Designing a nanobody against a VOC family protein from Serratia fonticola

Target sequence: MMTTPAASFQSSSFVIAVRDLKTSSAYFSDVLGFDLAWPEGMGWQLATRGCVRIMLGHSPDAMSPAETGDHNYFAYLYVDDTQTLYDEFVSKGAIILAPPR

Starting nanobody, numbered sequentially along the chain: QVQLVETGGGSVQAGDSLTLSCAASERISSFLLMGWYRQVPGKEREPVAALNLLADKPNYADSVEGRFTISRDNAKNTMYLRMSSLKPEDTAVYYCAALSLGLSARAYTYWGQGTQVTVSS

All structures and outcomes here are computed predictions, and none has been checked by experiment.

1. What does L32F/L99G/L103F/A105T do to the starting nanobody? It is predicted to weaken binding greatly, and the start remains the baseline. No reliable bound structure emerges. Originally, L32 in CDR1 rests on target M55, while in CDR3 L99 meets target A37, W38 and L46, L103 meets Q10, and A105 meets C51 and R53. Glycine removes the side chain at 99 and the other mutations add bulk, but their effects cannot be separated.

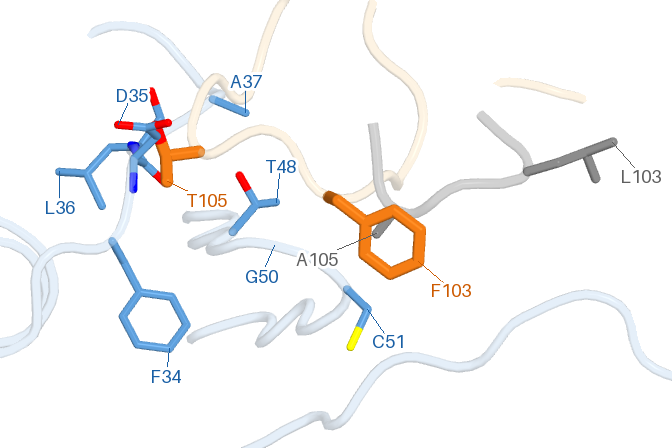
A105T and L103F laid onto the starting pose near target A37, T48 and C51, with old side chains gray, new ones orange and target residues blue. Here and below, any dashes link polar atoms that lie close in one sampled model; the text counts only contacts that most of the models share.

2. How does A107P fare in CDR3? Predicted binding is about the same, so the baseline stands. Alanine only grazes target A37 and L46, whereas the proline ring sits against both and reaches T48. However, binder A105 loses target C51 and R53, which may cancel the gain.

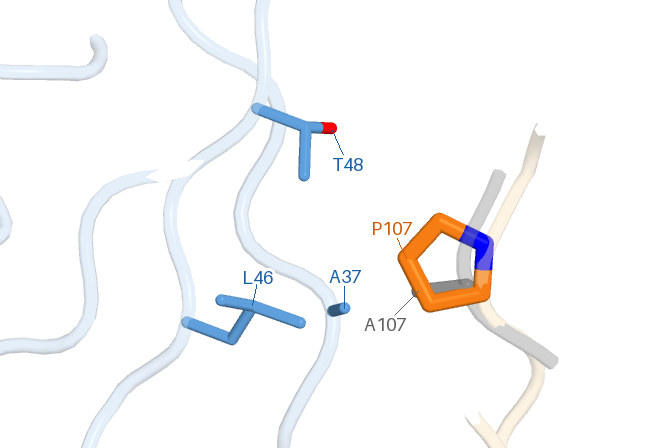
A107P beside target A37, L46 and T48.

3. What about L54P/P58F in CDR2? The pair is predicted to strengthen binding and becomes the baseline. Position 54 has no stable target contact before or after, and F58 merely brushes target W44, which P58 did not. Elsewhere, binder A50 and K57 settle against that tryptophan and L32 reaches target L46, though P47 loses target E40. The benefit may come from reshaping the loop, through either mutation or both.

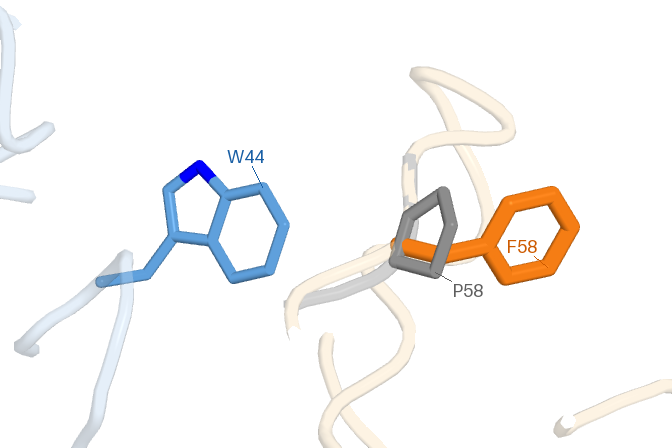
P58F near target W44.

4. What follows from T109V in CDR3? Binding is predicted to strengthen, and V109 joins the baseline. Threonine formed a hydrogen bond to the backbone of target A37; valine lies against target P39 instead, and binder P47 regains target E40. The two side chains have similar shapes, so a wholly nonpolar one probably suits the neighbouring proline ring better.

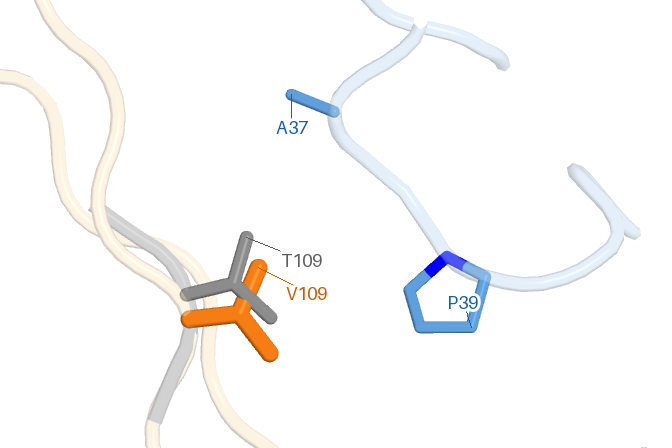
T109V with target A37 and P39.

5. How does L103S/A107P compare with this baseline? Predicted binding hardly moves, and neither mutation is kept. Neither leucine nor serine at 103 holds a contact here. P107 again fits against target A37, L46 and T48, and binder A105 again comes away from target C51 and R53.

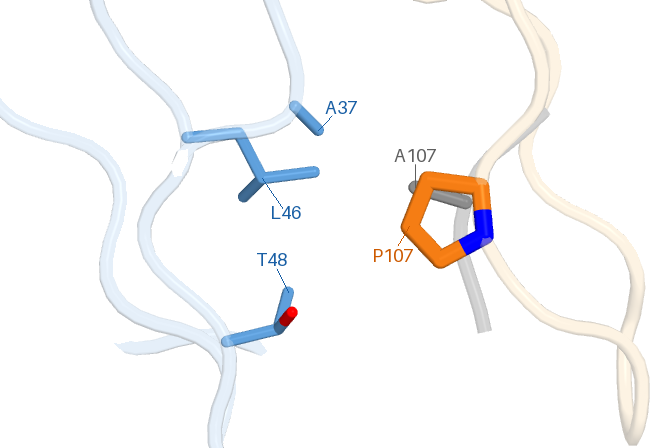
A107P next to target A37, L46 and T48.

6. And A107P alone, now that V109 is present? It leaves predicted binding about level and is set aside. The proline makes the same contacts and binder V109 reaches target W38, but A105 loses its contacts and G102 loses its backbone hydrogen bond to target R53. Better packing in one place seems to cost contact in another.

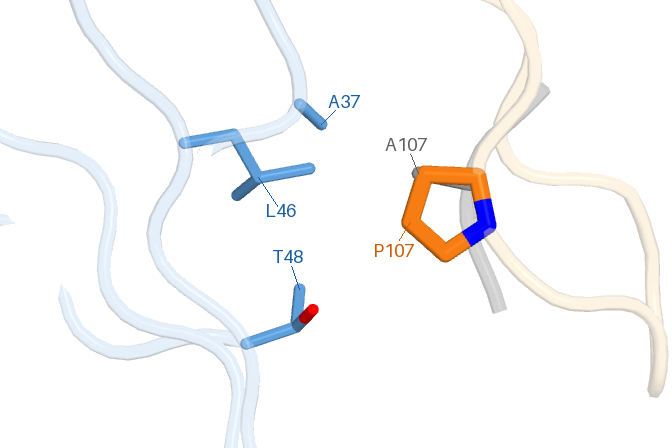
A107P against target A37, L46 and T48.

7. What happens with L101I/S104D/A105G/A107P, all in CDR3? Together they are predicted to strengthen binding, and all enter the baseline. I101 leans on target R53 as leucine did, D104 gives up serine's faint touch on target G50, and P107 covers target A37, L46 and T48. G105 replaces alanine's packing with a backbone hydrogen bond to target R53, while G102 loses its own. Glycine's flexibility may help the loop accommodate proline, though no variant isolates that effect.

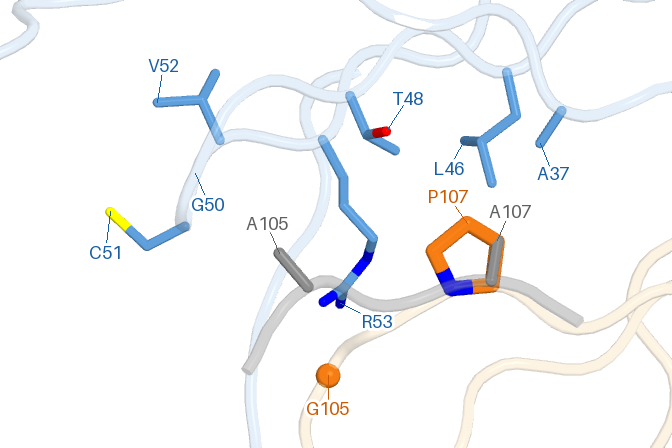
A105G and A107P among target A37, L46, T48, C51 and R53.

8. Where does L53V/D56N in CDR2 lead? Binding is predicted to stay much the same, and the baseline holds. One mutation shortens a nonpolar side chain and the other removes a negative charge, but neither position engages the target in either form.

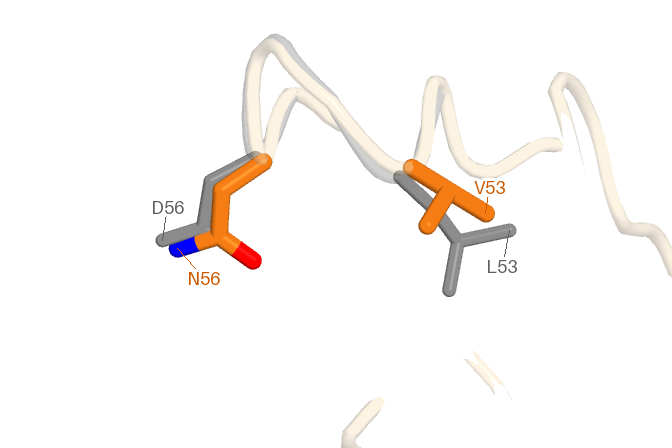
L53V and D56N, with no target residue close enough to draw.

9. What does D56N do by itself? It is predicted to weaken binding and is dropped. Position 56 still makes no lasting contact; binder A50 loses target M42, while V109 gains target W38. These shifts do not clearly explain why the mutation costs something alone but not alongside L53V.

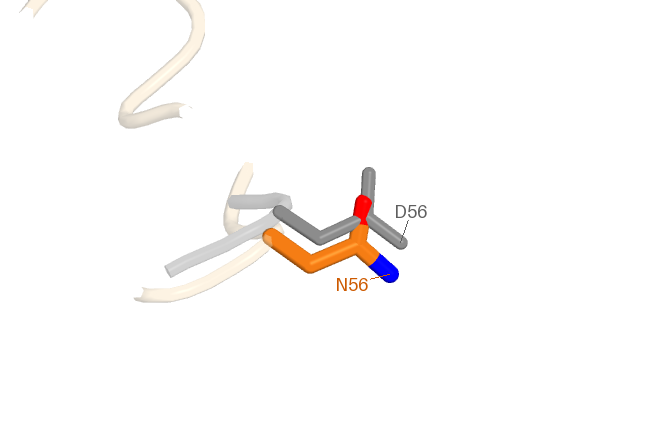
D56N, with no target residue within drawing range.

10. How does the baseline respond to L33Y/N59Y/A97M/P107L? Predicted binding weakens sharply, with no dependable bound arrangement, and the set is discarded. In the baseline, L33 in CDR1 touches target W38, W44 and M55, and N59 in CDR2 lies along target M42, G43 and W44. In CDR3, A97 meets target W38 and P107 meets A37, L46 and T48. Each replacement is larger, so crowding is plausible, though the source is unknown.

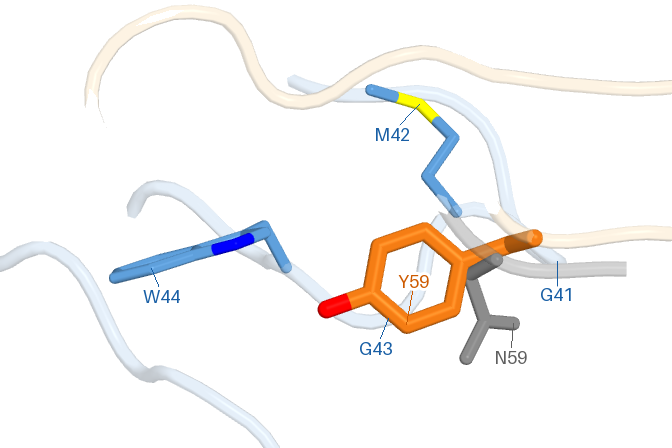
N59Y near target G41, M42, G43 and W44.

11. What is the effect of L103S alone? Essentially none on predicted binding, so L103 stays. Neither the greasy leucine nor the small polar serine keeps hold of the target, suggesting that this CDR3 side chain contributes little to the baseline interface.

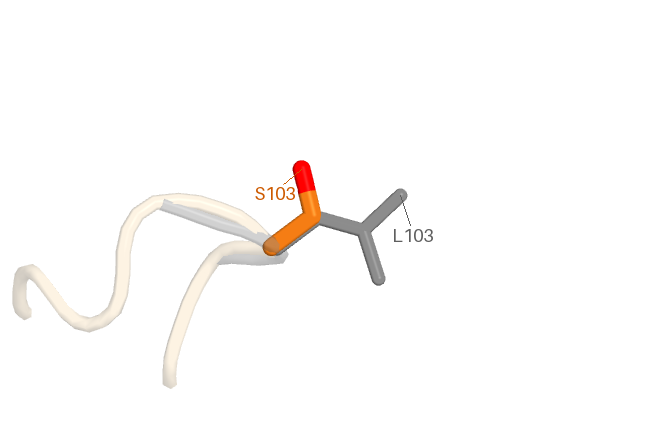
L103S, with no target residue near enough to show.

12. What comes of L53V/K57I/L103S/P107A? The combination is predicted to weaken binding and is not adopted. Positions 53 and 103 stay clear of the target. K57 lay against target W44, but isoleucine scarcely reaches it, and binder A50 and N59 lose it too. A107 only skims target A37 and L46. The lost packing makes K57I and P107A the likelier causes.

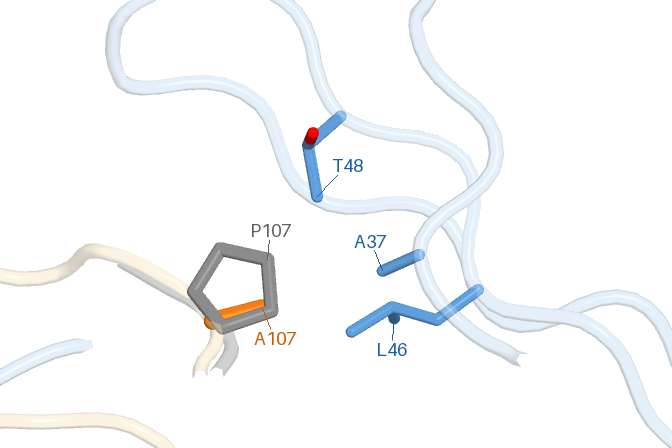
P107A beside target A37, L46 and T48.

13. What about L53V/S100L, spanning CDR2 and CDR3? Predicted binding is little changed, as is the case for keeping the baseline. Neither position makes steady contact before or after. Binder A50 and N59 lose target M42, and framework E44 comes near the like-charged target E40, without an evident penalty.

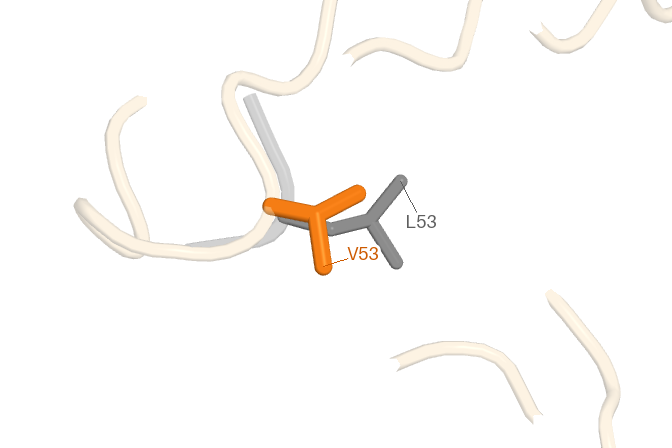
L53V, with no target residue close enough to show.

14. How does L53V/L103S fare? It is about neutral for predicted binding, and the baseline stays. Both leucines and their replacements lack lasting target contacts. This supports the inference that the loss in trial 12 arose at 57, 107 or both.

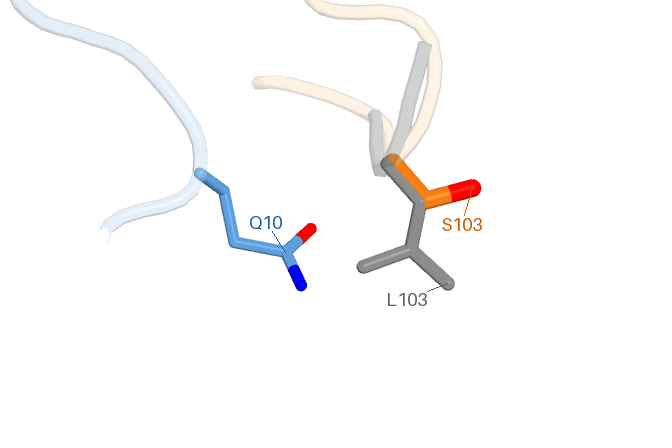
L103S near target Q10.

15. And S100L on its own? Binding is predicted to remain about as it was, so serine is retained. Leucine offers more nonpolar surface but, like serine, finds no stable partner on the target. Binder E44 again approaches target E40, with no apparent cost.

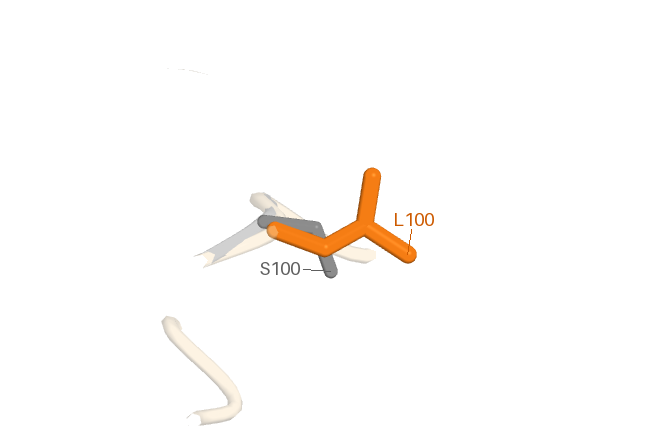
S100L, with no target residue in drawing range.

16. What does L32V/L33V/P107L/V109F do? It is predicted to weaken binding severely, yields no trustworthy complex, and is rejected. The baseline's L32 and L33 together cover target W38, W44, L46 and M55, which shorter valines may fail to reach. Larger residues may also crowd target A37, L46 and T48 at binder position 107, and P39 at 109. No single mutation can be blamed.

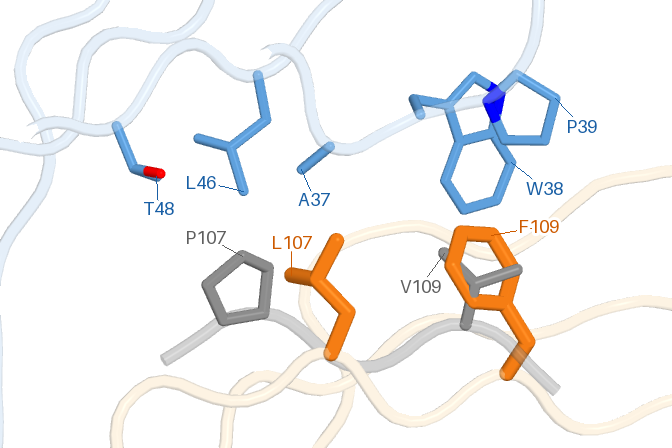
P107L and V109F near target A37, W38, P39, L46 and T48.

17. What results from S30N/P54I/K57V/R106K? Binding is predicted to weaken, so the baseline is kept. Positions 30, 54 and 106 make no steady contact in either form. V57 hardly meets target W44, binder A50 and N59 lose that ring, and P107 loses target L46. The echo of trial 12 suggests that lysine's long chain suits the tryptophan better than a branched one, although P54I could also alter the loop.

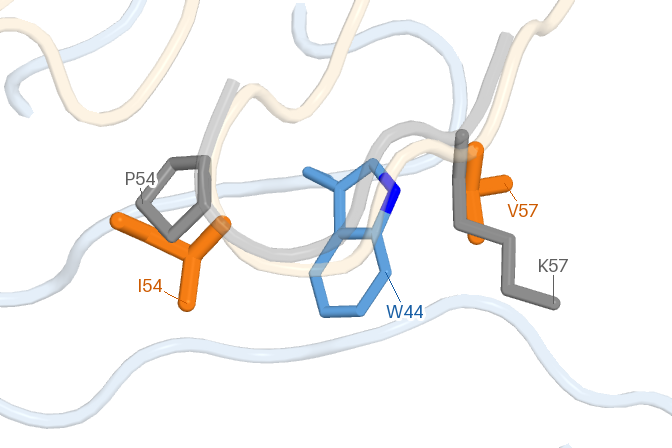
K57V and P54I near target W44.

18. How does L32I/I101L/R106K/P107A compare? Weaker binding is predicted, and the baseline stands. L32 rested on target L46 and M55, whereas isoleucine only brushes M55. L101 keeps target R53 and adds L46, and position 106 stays out of contact. A107 gives up proline's close fit to target A37, L46 and T48, and binder N59 loses target M42. The losses at 32 and 107 probably outweigh the gain at 101.

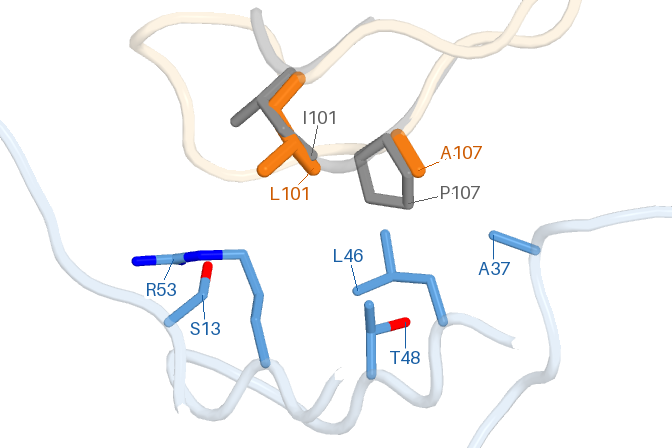
I101L and P107A with target A37, L46, T48 and R53.

The best design is the baseline from trial 7, carrying L54P/P58F/L101I/S104D/A105G/A107P/T109V. Its interface is modelled with confidence, and it is predicted to bind far more strongly than the start.

Final sequence: QVQLVETGGGSVQAGDSLTLSCAASERISSFLLMGWYRQVPGKEREPVAALNLPADKFNYADSVEGRFTISRDNAKNTMYLRMSSLKPEDTAVYYCAALSIGLDGRPYVYWGQGTQVTVSS

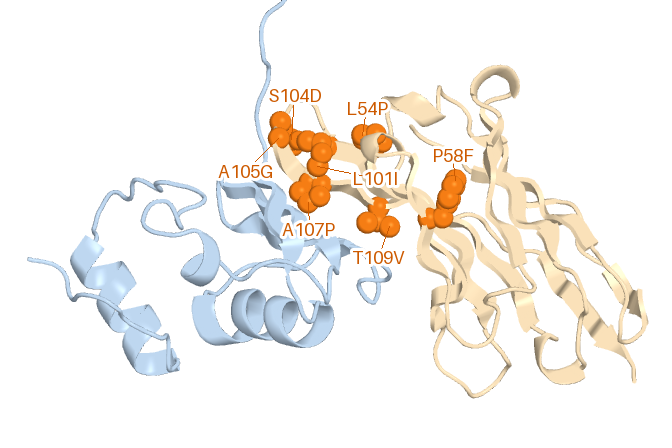
The final complex, with the target pale blue, the binder pale orange and side chains that differ from the start as orange spheres.

What does this target want from a binder? The predictions favor closely fitted, largely nonpolar cover of its loop from A37 to G43 and the neighbouring strands. Binder L32, L33 and L99 supply leucines for target W38, W44, L46 and M55, with a small A97 beside W38. Binder A50, N52, N59 and the long K57 surround target W44, while P47 meets target E40 and M42. Target P39 takes binder W111 and Y37, which also hydrogen-bonds to its backbone, and prefers valine to threonine at 109. Proline at 107 fits target A37, L46 and T48, but is favored only with the accompanying CDR3 mutations, which place I101 and the G105 backbone against target R53.

The predictions argue against resizing several of these contact residues at once, against combinations that put a branched residue at binder position 57 or return 107 to alanine, and against D56N alone. The swaps tried at binder positions 53, 100 and 103 offer little either way.